The target is methenyltetrahydrofolate cyclohydrolase from Euteleosteomorpha.

Target sequence: MARQIHREIQREVEELVTGGNMRPHLGVVLVGDDPASRTYVRNKTRAASILGISSDTVVKPTSVSQDELLELIDKMNRDWKVSGLLVQLPLPGYYVLSVI

Starting minibinder sequence: DDDEYFLKLLKLFVKAYRLFQKGKLTEKIYEEFAKEGDKIDEEREKARGEKGKKTPEQKALAKKIRKRQFKQFKSGESGSVFAIVL

Predicted complex (target, then binder):
Amino acid sequence: MARQIHREIQREVEELVTGGNMRPHLGVVLVGDDPASRTYVRNKTRAASILGISSDTVVKPTSVSQDELLELIDKMNRDWKVSGLLVQLPLPGYYVLSVI
Amino acid sequence: DDDEYFLKLLKLFVKAYRLFQKGKLTEKIYEEFAKEGDKIDEEREKARGEKGKKTPEQKALAKKIRKRQFKQFKSGESGSVFAIVL
Repeated sequence: MARQIHREIQREVEELVTGGNMRPHLGVVLVGDDPASRTYVRNKTRAASILGISSDTVVKPTSVSQDELLELIDKMNRDWKVSGLLVQLPLPGYYVLSVI
Repeated sequence: DDDEYFLKLLKLFVKAYRLFQKGKLTEKIYEEFAKEGDKIDEEREKARGEKGKKTPEQKALAKKIRKRQFKQFKSGESGSVFAIVL
């Protein structure tokens, strides 16, 4: 089952690229330095790479504001090399301190 | 961690990108792909139980990210057609 889906995706990506389209490319966002999160991103980008999907990972500190994160997202969406986003959870809890 | 669910999301991404390159990714089709992505996320949460559950804040941010991407897509400012938040 997974191998059949895997081959289907590989074929579709290869057809896109040989047809003259840009290779599908994931803009990846990782917040913080948690080793588990780094492992999850590495596994996902490796799986995507095997399918012919390229990626670039941007790492932000846990202190990144919501506005800064959304600005990064907007910048990635405007980058014509980027055809999709991968945002690795967890993200900072931006709503935790809104009221005292 | 749940490679099956990630592969399903990648399949949706590649399908959306192929339609986009053919000039066939309409607003309606984009929303249908987003809904199917939400279904996959829900299946993943059920399979992982409490540990796979997104907080309300994470769900709200994921929705905001998709809305911003879709707005840029409609205005012709974005080549990005899908967002995976895991």

All structures here are predicted, and every statement about binding is calculated from them rather than measured.

With Y17F+K54R+A83E, predicted binding is essentially unchanged from the starting design, which remains the reference for comparison. In the binder's first helix, Tyr17 lies against target Leu16, Pro24 and Ser83 and donates a hydrogen bond to the Met22 backbone. Phenylalanine cannot make that bond but keeps the packing, suggesting that the ring matters more than its hydroxyl. Binder Arg54 meets target Leu89 as lysine did, while Glu83, in the binder's strand, only grazes the target Leu85 that alanine rested against.

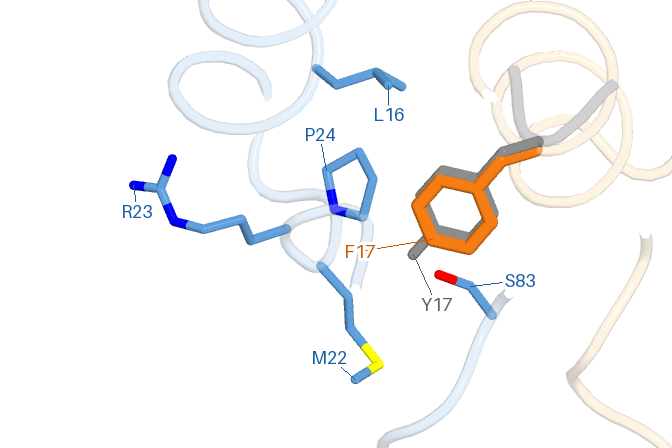
Y17F beside target Leu16, Met22, Pro24 and Ser83, with the old side chain in gray, the new one in orange and target residues in blue. Each close-up shows one of several predicted models, with close polar atoms joined by dashes; the text follows the consensus of the predictions, so the two can differ.

The variant R18Q+Q21E is predicted to be neutral and is not carried forward. Binder Arg18 forms a salt bridge with target Glu15 and a hydrogen bond to the Glu12 backbone, whereas glutamine retains only the contact with Leu16. Binder residue 21 touches target Asn21 in either form. The arginine's polar contacts appear dispensable, perhaps because water competes well for them.

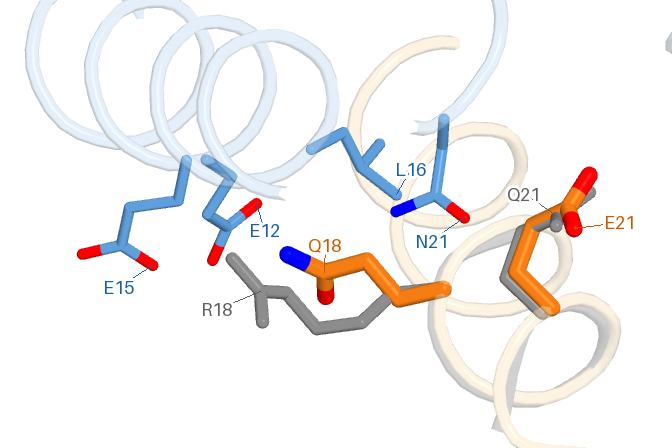
R18Q and Q21E with target Glu12, Glu15, Leu16 and Asn21.

For K15E+G79N, predicted affinity is higher, and this variant becomes the reference. In the loop before the binder's strand, Gly79 makes a backbone hydrogen bond with target Asn77; Asn79 bonds to the backbone of target Trp80 instead. Binder Glu15 brings a like charge near target Glu12, ordinarily a liability, but binder Lys11 now forms a salt bridge with that glutamate, and binder Gln21 reaches target Leu16. The gain may come from the loop, the rearranged charges or both.

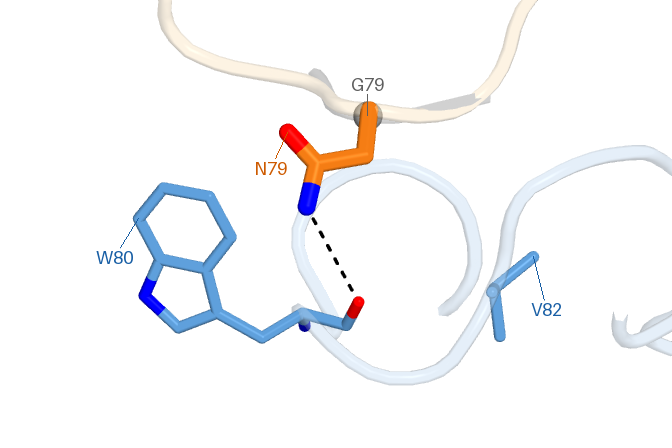
G79N near target Trp80 and Val82.

The modelled interaction gets weaker with F6L+E57G, so the reference stands. Binder Phe6 lies against target Lys44 and Leu86, and the smaller leucine reaches only Lys44. Glu57, in the binder's third helix, has no persistent target contact in the reference, and glycine just brushes target Tyr95. Losing the aromatic surface may be costly, as may placing a flexible glycine in a helix.

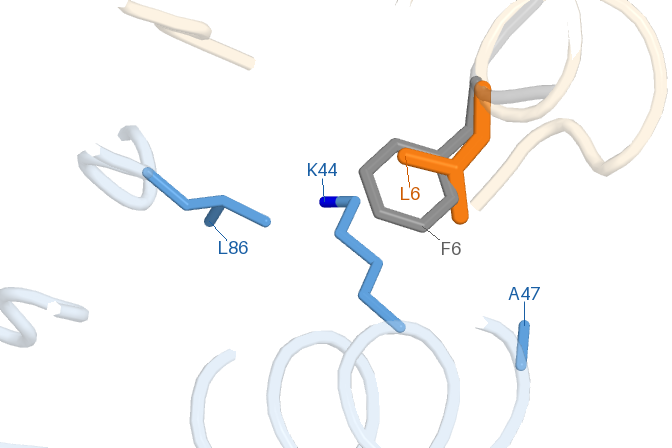
F6L with target Lys44, Ala47 and Leu86.

K54W+Q58Y is disfavored by the calculation and is set aside. Both original binder residues touch target Leu89. Tryptophan does the same, while tyrosine spreads onto target Pro90, Leu91 and Val96 and hydrogen-bonds to the Leu91 backbone. The contacts do not explain the result, and they show that a broader footprint need not raise predicted affinity.

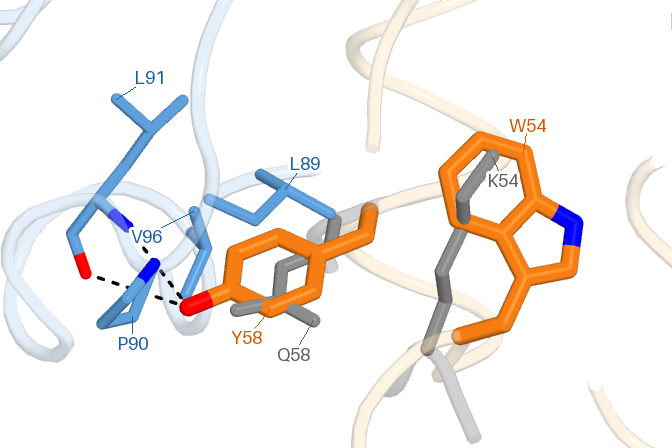
Q58Y and K54W with target Leu89, Pro90, Leu91 and Val96.

L7F+E57A+Q72L leaves predicted binding about where it was, and the reference is kept. Binder Leu7 only skims the target, whereas phenylalanine settles against His6, Ala47 and Leu51. Binder Ala57 makes slight contact with target Val96. In the third helix, Leu72 trades glutamine's hydrogen bonds to target Asp74 and Asn77 for packing against Asp74 and Arg78, and binder Glu77 gains a salt bridge to that arginine. These gains and losses may cancel.

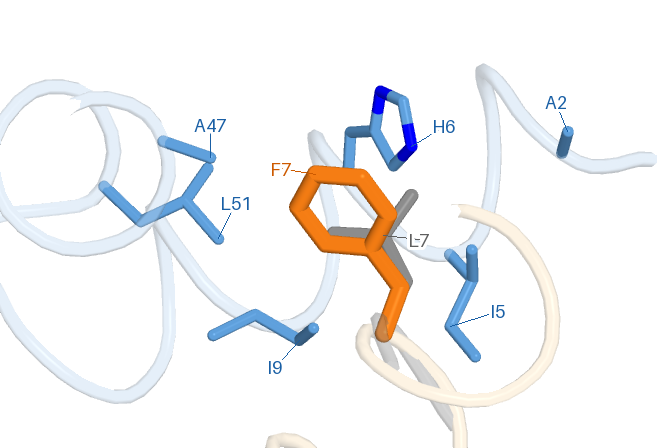
L7F among target Ala2, Ile5, His6, Ile9, Ala47 and Leu51.

Predicted affinity is much lower for L10R+Y17F+A60I, which is discarded. Binder Leu10 fits against target Ala48 and Ile53; arginine leaves both and touches Leu51 instead. Binder Phe17 again keeps its ring packing without the hydrogen bond, and residue 60 stays clear of the target. Since Y17F was tolerated earlier, the likeliest cause is a charge introduced at a nonpolar site, although an indirect effect of A60I cannot be excluded.

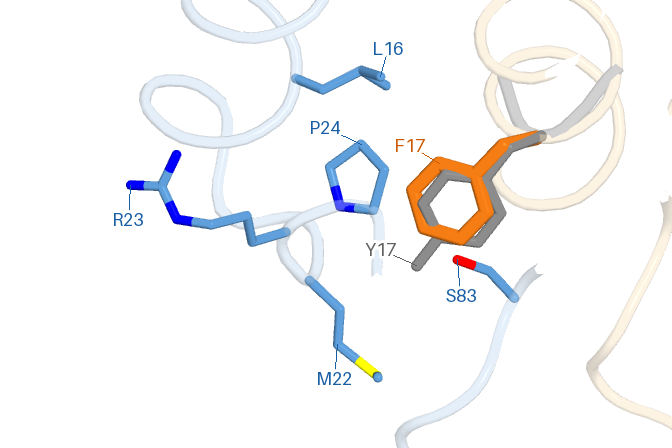
Y17F with target Leu16, Met22, Arg23, Pro24 and Ser83.

The calculation rates F6Y+F13M+N79Y about level with the reference, which stays in place. Binder Tyr6 loses target Leu86 but hydrogen-bonds to the Lys44 backbone. Binder Phe13 occupies a site formed by target Pro24, Leu26, Ile53, Ser83 and Gly84, and methionine, flexible and still hydrophobic, keeps Leu26, Ile53 and Gly84. Binder Tyr79 lies along target Arg78, Asp79 and Trp80 and restores the backbone bond to Asn77. Each substitution offers a plausible alternative to the original contacts.

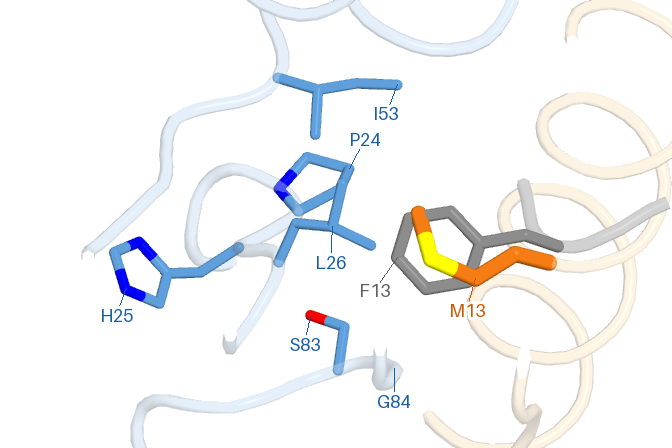
F13M with target Pro24, Leu26, Ile53, Ser83 and Gly84.

K11L+R18M+Q58E has no appreciable effect on predicted binding and is not adopted. Binder Leu11 gives up lysine's salt bridges to target Glu8 and Glu12 but preserves the packing against Ile5 and Ile9. Binder Met18 covers target Glu12 and Leu16, while binder Glu58 keeps target Leu89 and gains a hydrogen bond to the Leu91 backbone. Nonpolar contact seems able to stand in for charge pairing along this target helix.

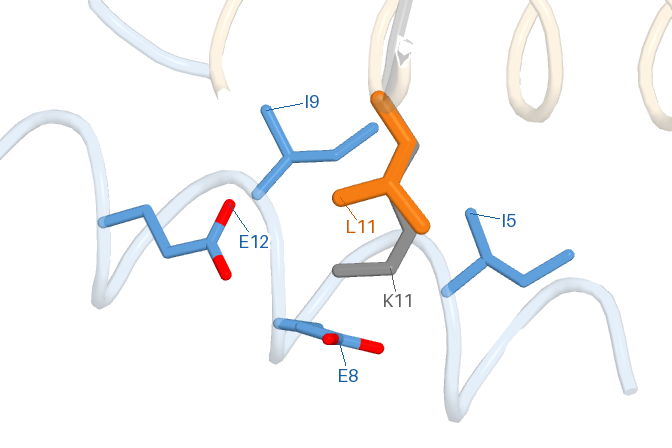
K11L beside target Ile5, Glu8, Ile9 and Glu12.

L7F+F13W+Q69M is predicted to be deleterious, leaving the reference as it is. Binder Phe7 again broadens its contacts, and Met69 rests against target Asn77 as glutamine did. Binder Trp13 keeps the partners of phenylalanine, adds target His25 and hydrogen-bonds to the Ser83 backbone. However, binder Leu10 loses target Ala48. The larger indole may displace the first helix, though Q69M could also contribute to the decline.

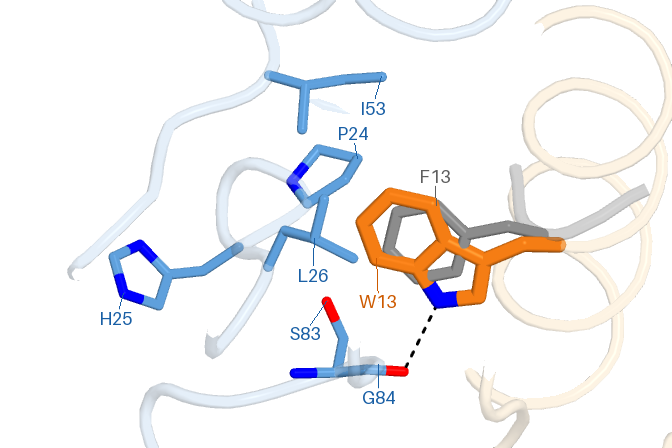
F13W with target Pro24, His25, Leu26, Ile53, Ser83 and Gly84.

With E57F+N79Y+S80Y, predicted binding is sharply reduced, and the variant is dropped. Binder Ser80 fits against target Asn77 and hydrogen-bonds to it; tyrosine loses this partner and only grazes Val82 and Ser83. Binder Tyr79 touches target Asp79 and Trp80 but lacks asparagine's hydrogen bond, while binder Phe57 gains a hydrophobic patch at target Tyr95, Val96, Leu97 and Ile100. As N79Y was accommodated before, suspicion falls on bulk at position 80, or possibly at 57.

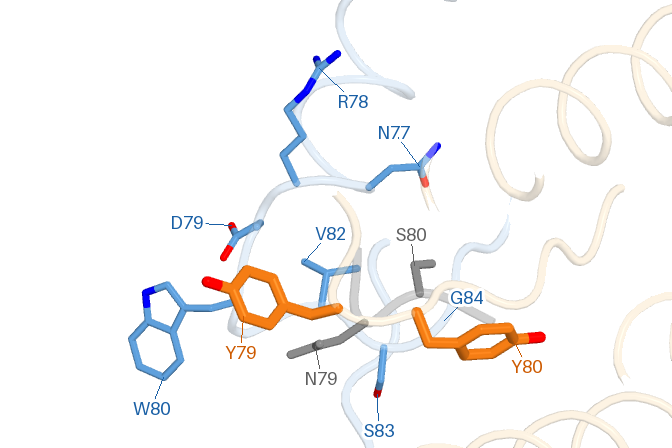
N79Y and S80Y with target Asn77, Asp79, Trp80, Val82 and Ser83.

Y17R+I65D makes the modelled interaction much weaker and is not retained. Binder Arg17 keeps only target Ser83, losing the ring's contact with Pro24 and the bond to Met22. Binder Ile65 normally nestles against target Ile73 and Val87, and aspartate abandons both. Binder Lys54 and Gln58 also lose target Leu89, suggesting that the third helix shifts. Both substitutions put charge where a hydrophobic group sat, and either could account for the decline.

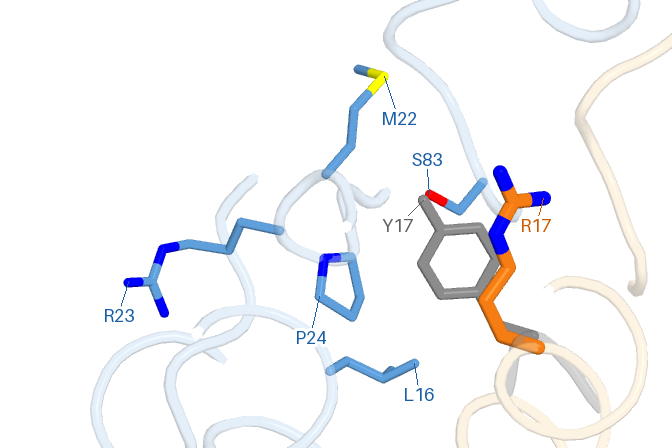
Y17R with target Leu16, Met22, Pro24 and Ser83.

Predicted affinity holds roughly steady for K11R+Y17F+K54Q, so the reference continues. Binder Arg11 keeps target Ile5, Ile9 and the salt bridge to Glu8, but not the one to Glu12. Binder Gln54 still touches target Leu89. Binder Phe17 lies against target Leu16, Met22, Pro24 and Ser83, further evidence that the ring can serve without a hydroxyl.

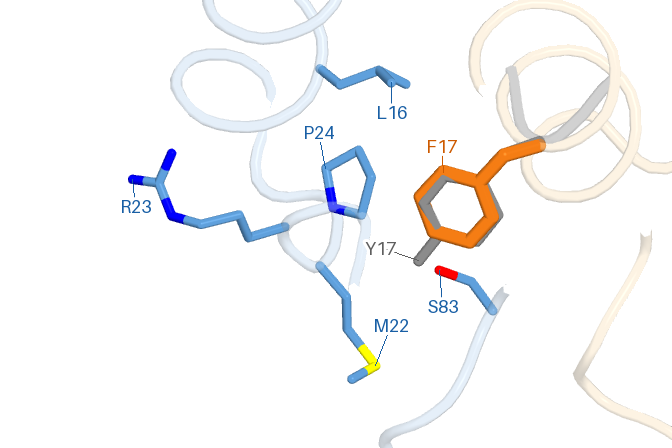
Y17F against target Leu16, Met22, Pro24 and Ser83.

The combination K64R+R68T+L86F lowers predicted affinity and is left behind. In the third helix, binder Arg68 lies across target Leu70 and forms a salt bridge with Asp74; threonine is too short to do either. Binder Arg64 preserves lysine's contact with target Leu70. At the end of the binder's strand, Phe86 keeps target Lys44 and the backbone pairing with Val87, adding a bond to Gln88. Loss of the long basic side chain at 68 is the most evident explanation, though it is not tested alone.

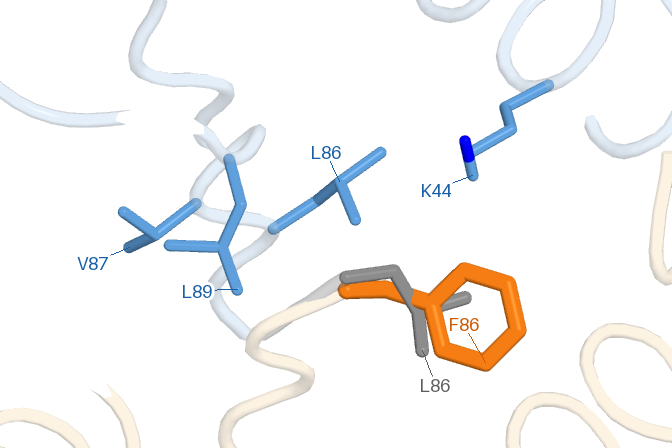
L86F with target Lys44, Leu86, Val87 and Leu89.

F6Y+S78T is neutral by the calculation, and the reference is unaltered. Binder Thr78 reproduces serine's packing and hydrogen bond with target Asn77. Binder Tyr6 again exchanges target Leu86 for a bond to the Lys44 backbone, so that lost contact alone is unlikely to explain the earlier F6L result. Binder Leu10 also loses target Ala48 and Ile53 without a net penalty, which suggests that the L10R variant suffered from more than missing contacts.

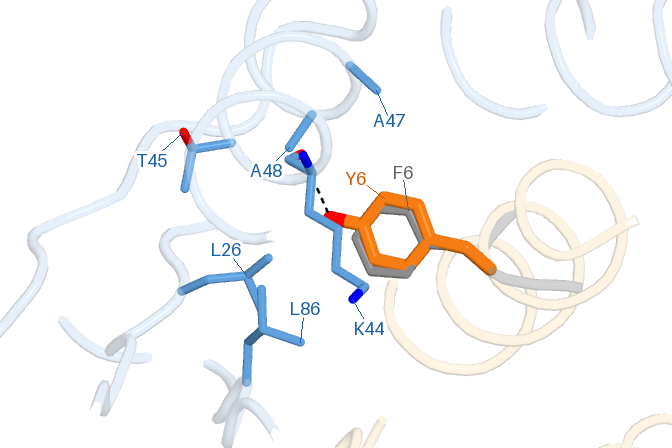
F6Y near target Leu26, Lys44, Ala47, Ala48 and Leu86.

With L9Q+E45Q+Q72L, predicted binding is improved, and the variant becomes the reference. Binder residues 9 and 45, in the first and second helices, make no lasting target contact before or after. Binder Leu72 exchanges glutamine's hydrogen bonds for packing against target Arg78. Along the same helix, binder Gln58 gains a hydrogen bond to the target Pro90 backbone, Leu61 reaches target Leu69, and Lys64 bonds to target Gln66. The helix may be better seated, but Q72L also appeared in a neutral variant, so it cannot take sole credit.

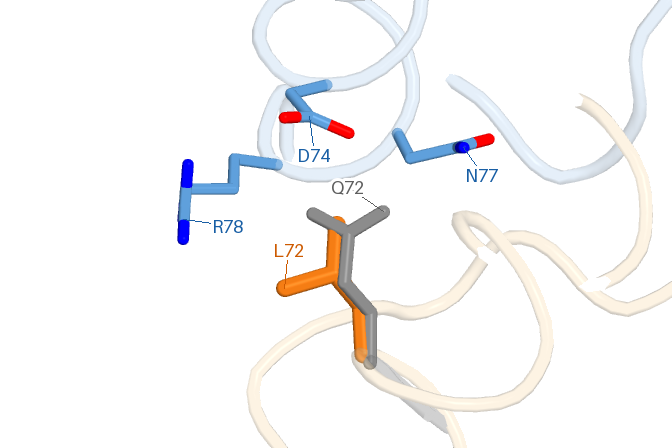
Q72L with target Asp74, Asn77 and Arg78.

F13W+L86I is strongly disfavored by the calculation and is not kept. Binder Trp13 again adds target His25 and a bond to the Ser83 backbone, and again binder Leu10 loses target Ala48. Binder Ile86 preserves the strand pairing with target Val87 and Leu89 and touches target Leu86, but loses the bond to Gln88. The recently gained hydrogen bonds of binder Gln58 and Lys64 also disappear. Both tryptophan variants fare worse, consistent with crowding at position 13, though L86I may share responsibility.

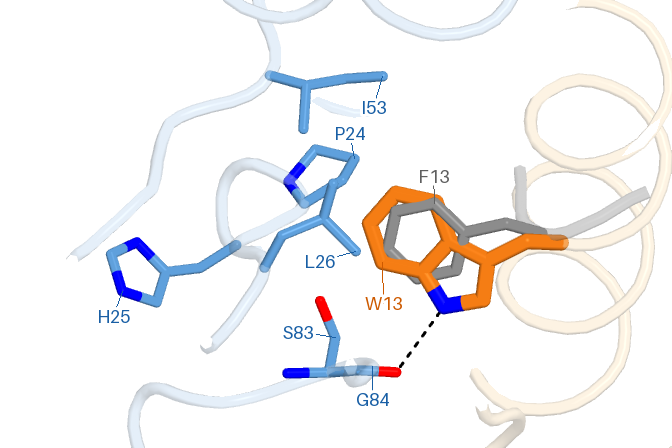
F13W among target Pro24, His25, Leu26, Ile53, Ser83 and Gly84.

The best design overall carries L9Q+K15E+E45Q+Q72L+G79N. Its predicted affinity is much higher than that of the starting design, and its interface is modelled with confidence.

Final sequence: DDDEYFLKQLKLFVEAYRLFQKGKLTEKIYEEFAKEGDKIDEERQKARGEKGKKTPEQKALAKKIRKRQFKLFKSGESNSVFAIVL

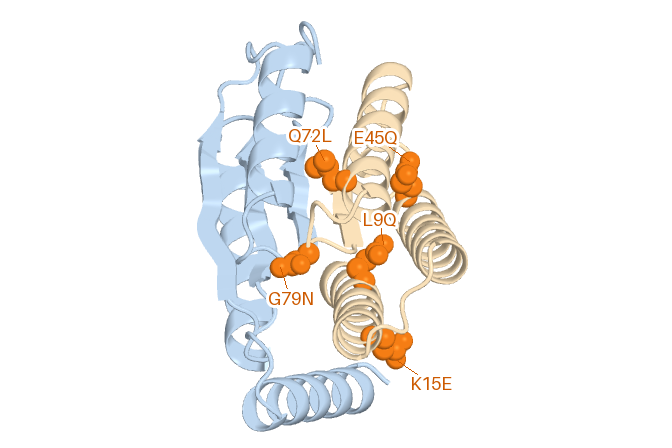
The final complex, with the target in pale blue, the binder in pale orange and side chains that differ from the start as orange spheres.

The predictions favor a binder that combines hydrophobic contacts from its first and third helices with a strand, residues 82 to 86, whose backbone pairs with target Leu85, Val87 and Leu89. In the first helix they favor an aromatic ring at 6 against target Lys44, leucine at 10 near Ala48 and Ile53, phenylalanine or methionine at 13 beside Leu26, and tyrosine or phenylalanine at 17 against Pro24. In the third helix they favor isoleucine at 65 against target Ile73 and Val87, and arginine at 68 opposite Asp74. The connecting loop does well in the models with serine at 80 bonded to target Asn77 and asparagine at 79, while leucine at 72 suits the neighborhood of target Arg78.

Binder positions 11 and 18 appear permissive, and their salt bridges replaceable. The calculations argue against charge at 10, 17 or 65, tryptophan at 13, a short side chain at 68, and large aromatics at 80 or at 54 and 58 together. Because every substitution is made in combination, these preferences remain inferences about predicted binding.